The starting design is a 63-residue minibinder that lays two helices against a mostly loop-built surface of a glutathione peroxidase from Solanales.

Target sequence: MGASKSVPQKSIHEFTVKDIKGKDVDLSMYKGNVLLVVNVASKCGFTSTNYTQLTQLYNQYKDKGFEVLAFPCNQFLKQEPGTSQEAQEFACTRFQAEYPIFQKVRVNGPDTAPVYKFLKASKRGFLGSRIKWNFTKFLVDKDGKVIHRYGSTTPPLSIKADIEKAISEN

Starting binder: EEFEEEFKDEIIEFVLIFIEMQKEFIEALENGDEEEAEENGLEIMKFFLDMLNEDDEDEDEDQ

Modelled complex:
């Protein structure tokens, strides 16, 4: 029996990330919001469906305490090869993504962004904690706790019920 | 039952991702881009090997 450890309660709000210009953004600013955190790419077969539906989710719930946090990542067949600014421009111009898009990060391996180390430790898939592909999604409650993880092929709109439940809980 | 469905969903996702990687590999071959094709082939092998590993940090080489 491995020791079951009492895990200190961690929150995504304890982390700082970088915007597209490399400036620090303290995620405590999102306290009280339900978050959908997604690693994104512009050149993936799943890009059009995911970005379209992420924008639809955002527009439907943004006034109800919901936010999408998008992190470009080039680790999956180099499908996000450009700069962070180019990734934001692509999402904004092609898919009307008005939700935050941050500086590109690594999500697996030794240089994994600290926020992604937290997300992966908080919710594992059945096949391990590694991010498997573009558009892996984490649902985070108002207190900054990870409550669900969804794979690349889960359409964003299918998450609506989980979002509504998280919004209604205090 | 929910456990079986989540496991099935992850296997289907693995297969769909694998298909995407194969499409990129084939495209590189058709374009004559040997370096890209080699890189895609290695990434496909790594993707499969990572599936067989149960380690949480598996972007690294085998120990």
């Amino acid at each position: 029996m491995g020791a079951s450890k009492s895990v200190p309660q961690k929150s995504i709000h304890e982390f700082t990330v970088k915007d597209i210009k490399g400036k620090d953004v303290d995620l405590s600013m999102y306290k009280g919001n339900v978050l959908l955190v997604v690693n994104v790419a512009s050149k993936c077969g799943f890009t059009s469906t995911n970005y379209t539906q992420l924008t639809q989710l955002y527009n439907q719930y943004k006034d109800k305490g919901f936010e999408v946090l998008a992190f470009p990542c080039n680790q999956f067949l180099k499908q996000e090869p450009g700069t962070s600014q180019e990734a934001q421009e692509f999402a904004c111009t092609r898919f009307q993504a008005e939700y935050p898009i941050f500086q590109k990060v690594r999500v697996n391996g030794p240089d994994t962004a600290p926020v992604y180390k937290f997300l992966k430790a908080s919710k594992r898939g059945f096949l391990g904690s590694r991010i498997k592909w573009n558009f892996t999604k984490f649902l985070v409650d108002k207190d900054g706790k990870v409550i669900h993880r969804y794979g690349s092929t889960t359409p964003p709109l299918s998450i609506k019920a989980d979002i509504e439940k998280a919004i209604s809980e205090n | 039952e929910e456990f079986e469905e989540e496991f099935k969903d992850e296997i289907i996702e693995f297969v769909l991702i694998f298909i995407e990687m194969q499409k990129e590999f084939i495209e590189a071959l058709e374009n004559g881009d040997e370096e890209e094709a080699e890189e895609n082939g290695l990434e496909i092998m790594k993707f499969f090997l990572d599936m067989l590993n149960e380690d949480d940090e598996d972007e690294d080489e085998d120990q």

All structures and binding outcomes here are computed predictions; nothing has been measured.

Along the binder's first helix, Phe3 and Glu10 meet the target's Phe126 loop, Glu13 and Leu16 sit by its Ser152 and Thr153, and Ile17 and Met21 cover its Trp133. The second helix reaches the target's Leu77, Lys78, Leu127 and Arg130. Every edit is to the binder, and any residue numbered above 63 belongs to the target.

## Aromatics near Leu77

What do L16A, M21F, E43Y and E57K do to binding? Leu16 rests on Thr153, Met21 on Leu77 and Trp133, and Glu43 on Leu77, while Glu57 grazes Gly109 and Lys120.

Predicted binding suffers, and the baseline, the best design so far, remains the starting one. The variant has no reliable placement, so contacts cannot explain the loss.

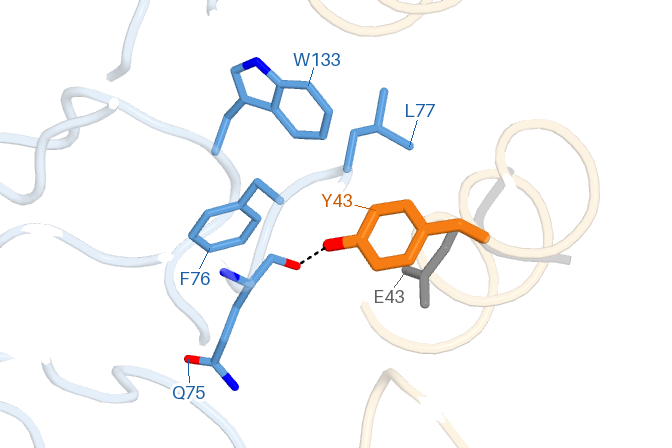
E43Y near the target's Phe76, Leu77 and Trp133, with the old side chain gray, the new one orange and target residues blue. Each close-up shows one of several predicted models, with close polar atoms joined by dashes; the text counts only contacts that most of the models share.

## Two lysines and a valine

Would E6K, D9K and L16V tighten or loosen the grip? Glu6 brushes Phe126, Asp9 has no lasting contact, and Leu16 lies against Thr153.

Neither, the prediction suggests, so the baseline stays. Val16 touches the target's Phe46 as well as Thr153, but Glu10 loses its hydrogen bonds to the backbone of Phe126 and Leu127. Gain and loss may cancel.

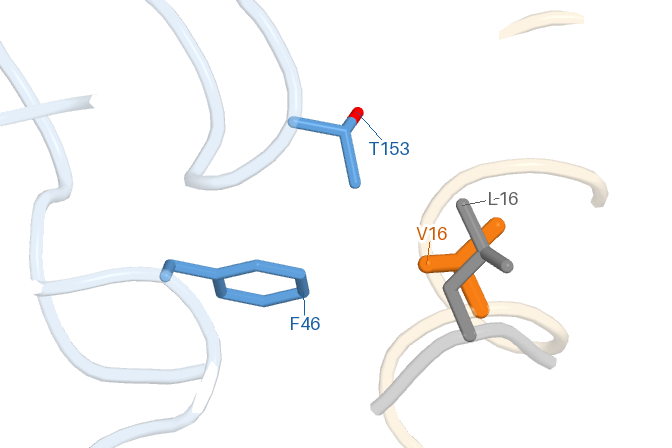
L16V beside the target's Phe46 and Thr153.

## Along the first helix

Does a variant with F3L, E13A, E20Q and M21K at least match the baseline? Phe3 touches Phe126, Glu13 hydrogen-bonds to Ser152, Glu20 meets the target's Phe46, and Met21 spans Leu77 and Trp133.

No, it is predicted to fall short, and no dependable pose emerges. Alanine cannot make Glu13's side-chain hydrogen bonds, and Lys21 would bring charge to a greasy patch; either could contribute.

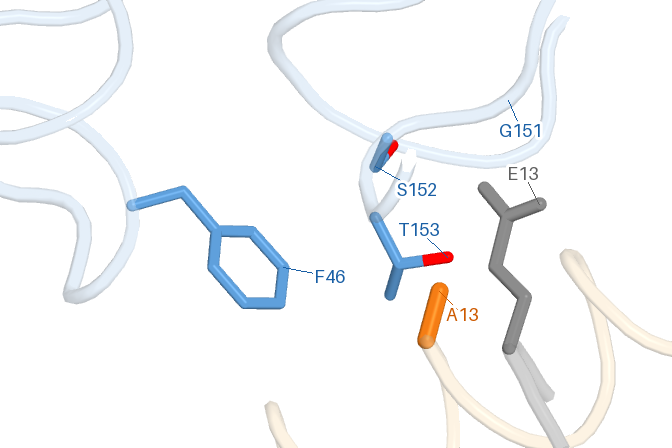
E13A with the target's Phe46, Gly151, Ser152 and Thr153.

## Leucine, valine and histidine

Do F7L, E24V and D62H weaken or strengthen binding? Phe7 skims Phe126 and Leu127, Glu24 leans on Leu77, and Asp62 has no regular partner.

They strengthen predicted binding, and all three carry forward. The binder shifts, with Leu7 settling on Phe126 and Glu20 hydrogen-bonding to the backbone of the target's Gly45, though Glu10 loses its backbone bonds. Val24 plausibly suits nonpolar Leu77 better than a carboxylate does, but no edit is isolated.

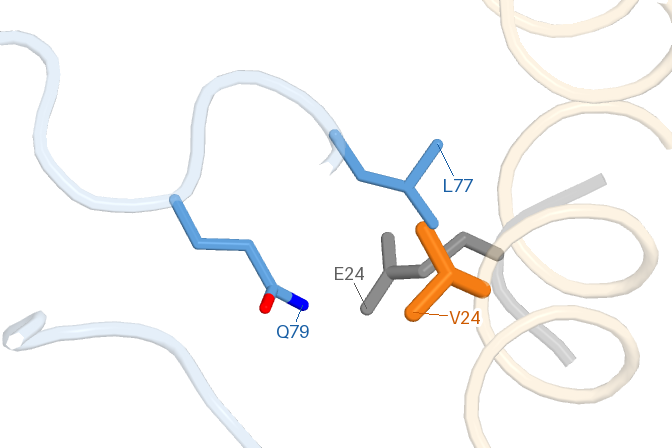
E24V next to the target's Leu77 and Gln79.

## Exchanging two phenylalanines

Does the binder gain or lose affinity with F3W, F47N, E54Q and Q63I? Phe3 sits on Phe126 and Phe47 just reaches Lys132; Glu54 and Gln63 make no consistent contact.

Neither: predicted affinity is about the same, and the edits are dropped. In a shifted pose, Gln54 meets Leu127 and Glu10 regains its backbone hydrogen bonds. Losing Glu39's salt bridge to Lys78 and Met51's contact with Leu127 may offset that.

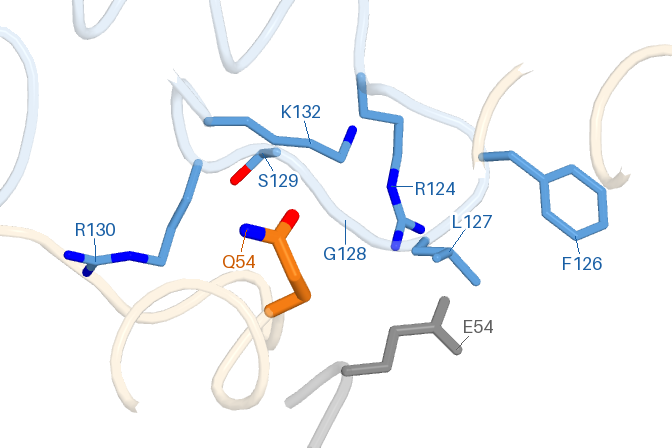
E54Q among the target's Phe126, Leu127, Arg130 and Lys132.

## Three acids and a methionine

How do E6K, M51F, D55A and D58K affect binding? Glu6 and Asp55 lack stable partners, Met51 touches Leu127, and Asp58 bonds to Gly109's backbone and pairs with Lys120.

Predicted binding improves greatly, making this the new baseline. The pose moves again: Lys58 hydrogen-bonds to Phe126's backbone and lies along Phe126 and Leu127, Lys6 meets Phe126, and Phe51 keeps Leu127. Lysine may suit this loop because its hydrocarbon stem covers nonpolar groups while its tip can reach a carbonyl. The four edits share the credit.

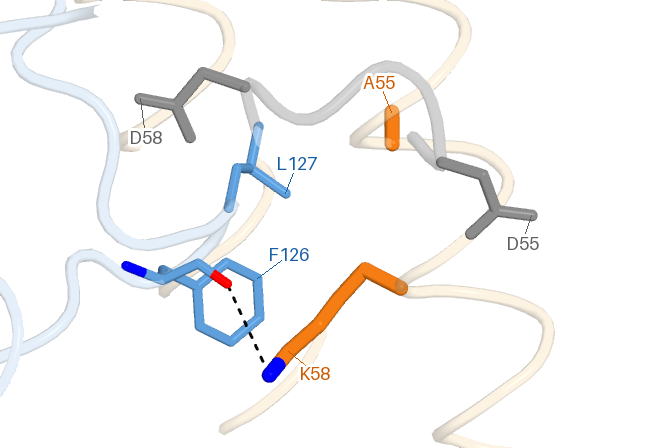
D58K and D55A by the target's Phe126 and Leu127, with the old binder laid onto the new pose.

## Around the Phe126 loop

Would K6N, L7F, E54Q and K58E make the hold tighter or looser? Lys6, Leu7 and Lys58 all touch Phe126, and Glu54 now forms salt bridges with Arg130 and Lys132.

Much looser, by prediction. Glu58 leaves Phe126 for Arg124, and Gln54 keeps Leu127 but cannot form salt bridges. Both losses probably matter; E54Q appeared harmless earlier, when Glu54 had no such bridges to lose.

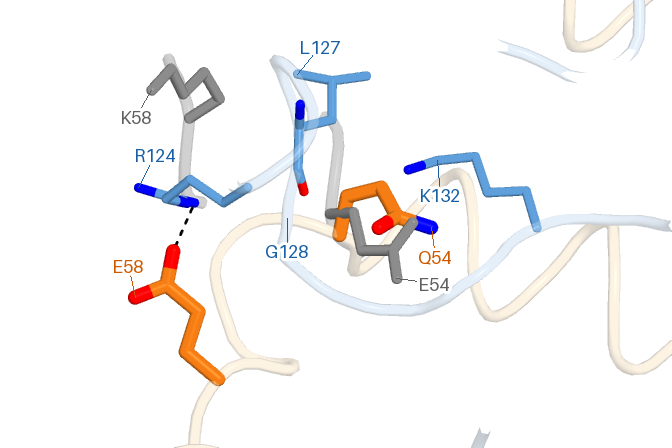
K58E and E54Q near the target's Arg124, Leu127 and Lys132, with the old binder laid onto the new pose.

## Proline at position 20

Is a variant carrying E20P, V24I, E43S and E54K as good as the baseline? Glu20 lies on the target's Gly45 and Phe46, Val24 and Glu43 flank Leu77, and Glu54 pairs with Arg130 and Lys132.

No, its predicted binding falls far short, with no trustworthy pose to inspect. Proline may distort the first helix, and Lys54 would face positive charges.

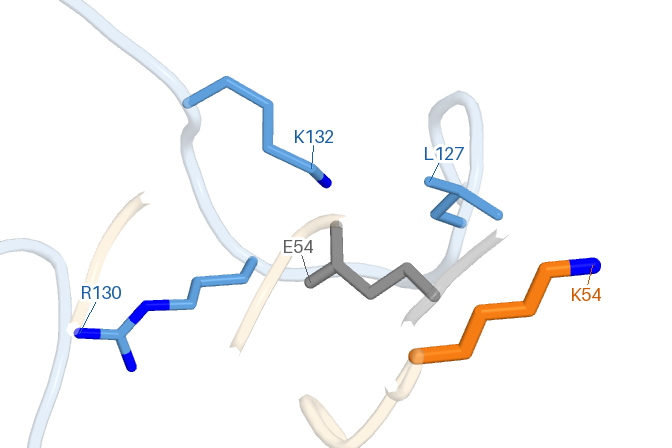
E54K with the target's Leu127, Arg130 and Lys132.

## Charges on the second helix

Is binding weaker or stronger with E43K, D50F and E54K? Glu43 contacts Leu77, Asp50 grazes Arg130, and Glu54 touches Leu127 alongside its salt bridges.

Weaker, as modelled, so the baseline holds. Phe50 rests on Arg130, and Glu10 and Glu13 pick up Lys132, but Lys54 forfeits its bridges and hardly reaches Leu127. That charge reversal is a likely cost.

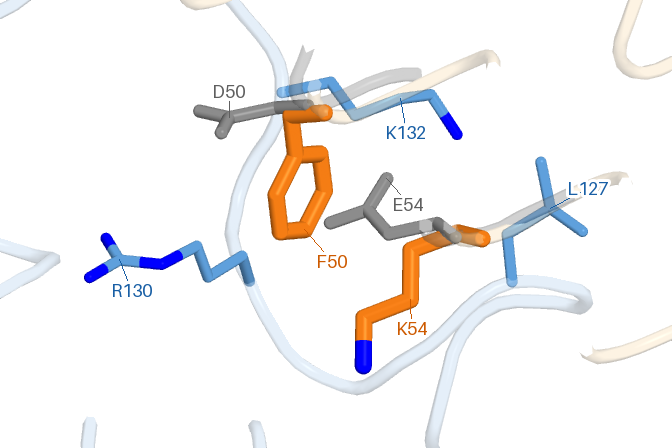
E54K and D50F facing the target's Leu127, Arg130 and Lys132.

## Serines and leucines

Do E4S, K6L, E10S and E20L add or remove affinity? Glu4 has no steady partner, Lys6 touches Phe126, Glu10 spans Phe126 and Leu127, and Glu20 covers the target's Gly45 and Phe46.

The variant loses predicted affinity. Both leucines preserve their predecessors' packing, but Ser10 no longer reaches Phe126, and Glu13 loses a hydrogen bond to Thr153. Serine may be too short for this spot.

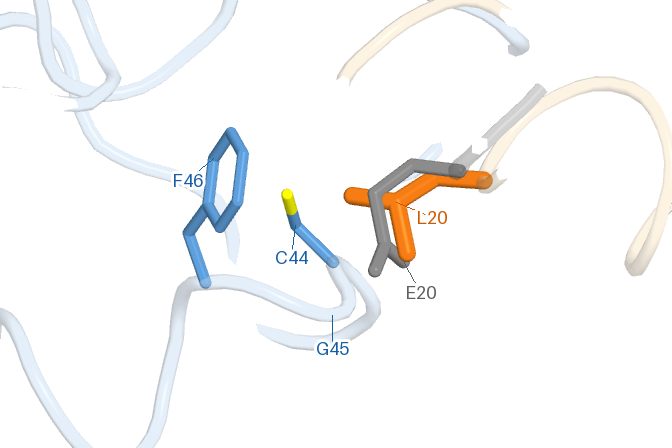
E20L against the target's Cys44, Gly45 and Phe46.

## Charges in the first helix

What is the effect of L16E, I17K and D50N? Leu16 sits against Thr153, Ile17 against Trp133, and Asp50 at the edge of Arg130.

Computed binding suffers badly, and the binder finds no convincing position. A reasonable inference is that charged groups at 16 and 17 resist giving up their water to sit in the middle of the interface.

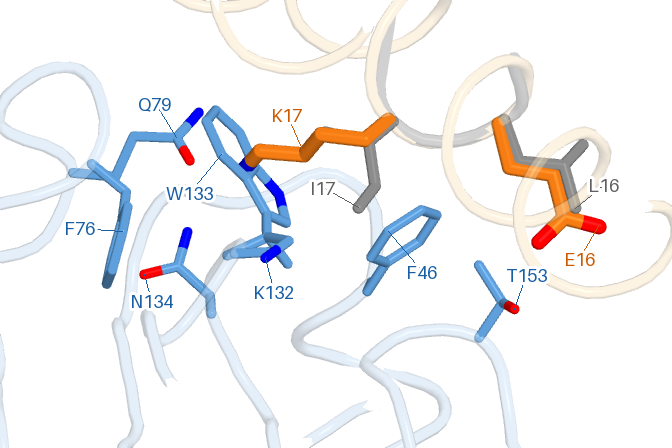
I17K and L16E near the target's Lys132, Trp133 and Thr153, with the variant laid onto the earlier design's pose.

## Glutamines beside Leu77

Would K6R, V24Q, E43Q and F51Y firm up or relax the grip? Lys6 meets Phe126, Val24 and Glu43 meet Leu77, and Phe51 meets Leu127.

The predicted grip loosens sharply. Each new residue keeps its partner, and Gln43 even bonds to Leu77's backbone. However, Glu20 leaves the target's Gly45 and Phe46, and Glu13 drops a bond to Thr153. Added polarity beside the target's leucines may hurt, though the contacts hardly explain so large a fall.

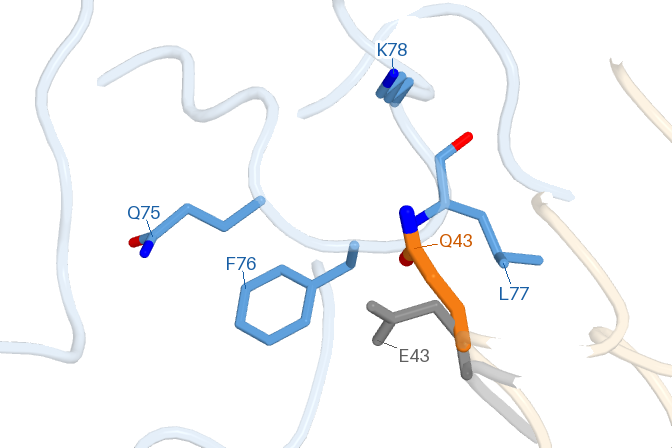
E43Q alongside the target's Gln75, Phe76, Leu77 and Lys78.

## A ring at position 17

Do K6I, E10V, I17F and D50Q clear the bar set by the baseline? Lys6 and Glu10 line the Phe126 loop, Ile17 touches Trp133, and Asp50 skims Arg130.

No, the prediction puts them far below it, without a credible pose. Phenylalanine may crowd Trp133, and the branched residues at 6 and 10 may make the helix less stable.

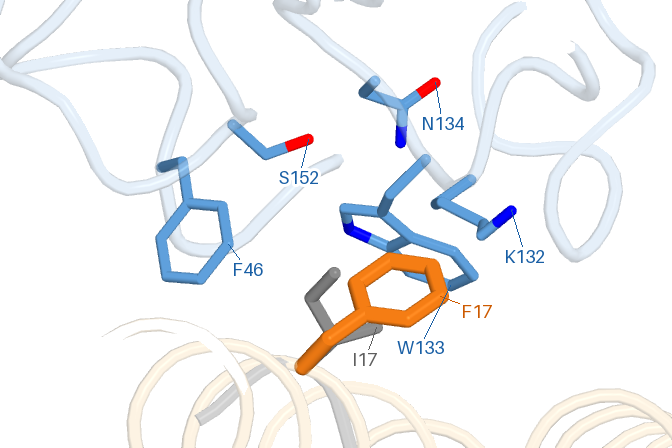
I17F by the target's Lys132, Trp133 and Ser152, with the variant laid onto the earlier design's pose.

## Two edits in each helix

Do E10K, E20I, F47P and D50N strengthen or weaken the interaction? Glu10 contacts Phe126 and Leu127, and Glu20 the target's Gly45 and Phe46. Phe47 and Asp50 lightly brush Lys132 and Arg130, respectively.

They greatly weaken predicted binding, leaving the placement uncertain. Proline could kink the second helix, and Lys10 adds positive charge near an already basic surface.

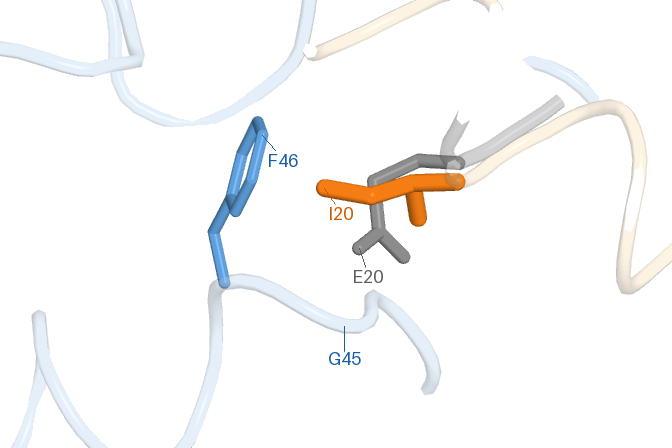
E20I at the target's Gly45 and Phe46, with the variant laid onto the earlier design's pose.

## The middle of the second helix

Is affinity gained or lost with Q22L, E43F, F47Q and D50L? Gln22 has no persistent contact, Glu43 rests on Leu77, and Phe47 and Asp50 only graze Lys132 and Arg130.

Predicted affinity rises, and these edits join the baseline. Phe43 covers both Phe76 and Leu77, Gln47 hydrogen-bonds to Arg130, and Leu50 lies against that arginine; Leu22 stays uninvolved. The combination seems to give the nonpolar patch a matching partner while exploiting arginine's capacity for both packing and hydrogen bonding.

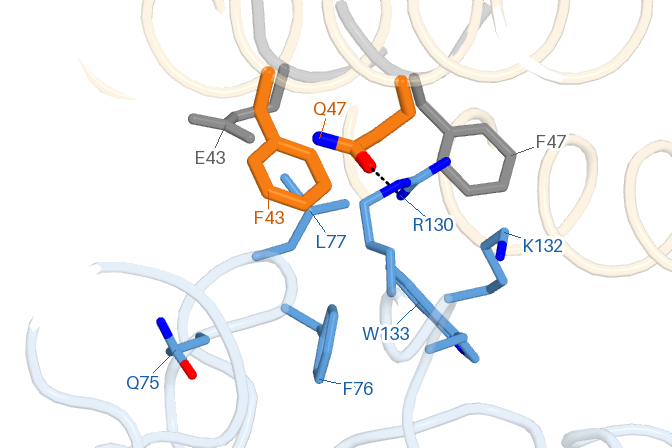
E43F and F47Q with the target's Phe76, Leu77, Arg130 and Lys132.

## Related side chains

How does binding respond to E13D, E39Q, F43W and K58H? Glu13 touches Gly151 and bonds to Ser152 and Thr153, Glu39 pairs with Lys78, Phe43 covers Phe76 and Leu77, and Lys58 holds the Phe126 loop.

Binding is predicted to suffer, so the baseline stands. His58 retains the loop contacts and Trp43 adds Trp133, but the shorter Asp13 misses Gly151 and Ser152, and Gln39 loses the salt bridge. Those losses probably outweigh the extra packing.

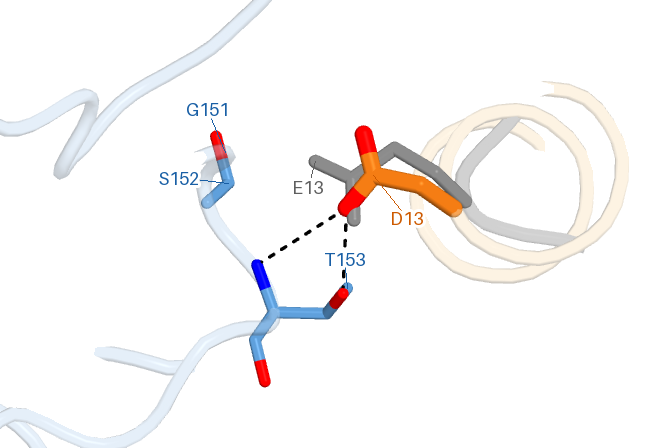
E13D beside the target's Gly151, Ser152 and Thr153.

## What this target wants

The best design combines E6K, F7L, Q22L, E24V, E43F, F47Q, D50L, M51F, D55A, D58K and D62H. It is predicted to bind far better than the start, with a confidently modelled interface.

Final binder: EEFEEKLKDEIIEFVLIFIEMLKVFIEALENGDEEEAEENGLFIMKQFLLFLNEADEKEDEHQ

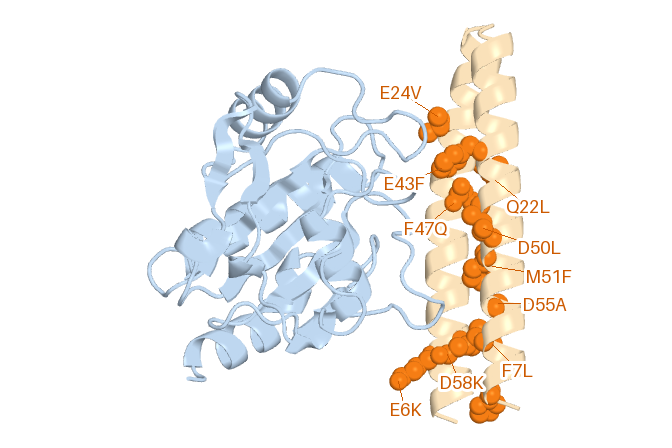
The final complex, with the target pale blue, the binder pale orange and side chains that differ from the start as orange spheres.

Since edits always come in groups, preferences at single positions are inferences. The predictions favor a nonpolar center, with the binder's Ile17, Met21, Val24 and Phe43 over the target's Phe76, Leu77 and Trp133. They also favor surrounding the target's Phe126 and Leu127 with nonpolar or long side chains: Phe3, Lys6, Leu7, Glu10, Phe51 and the backbone-bonding Lys58.

Around those patches, reach and charge appear to matter. The favored binder keeps Glu13 for Ser152 and Thr153, Glu20 against the target's Phe46, Glu39 for Lys78, and Gln47, Leu50 and Glu54 around Arg130. The predictions argue against prolines within the helices, charges or aromatic rings at 17 and 21, shorter side chains at 10 and 13, a positive charge at 54 and a negative one at 58.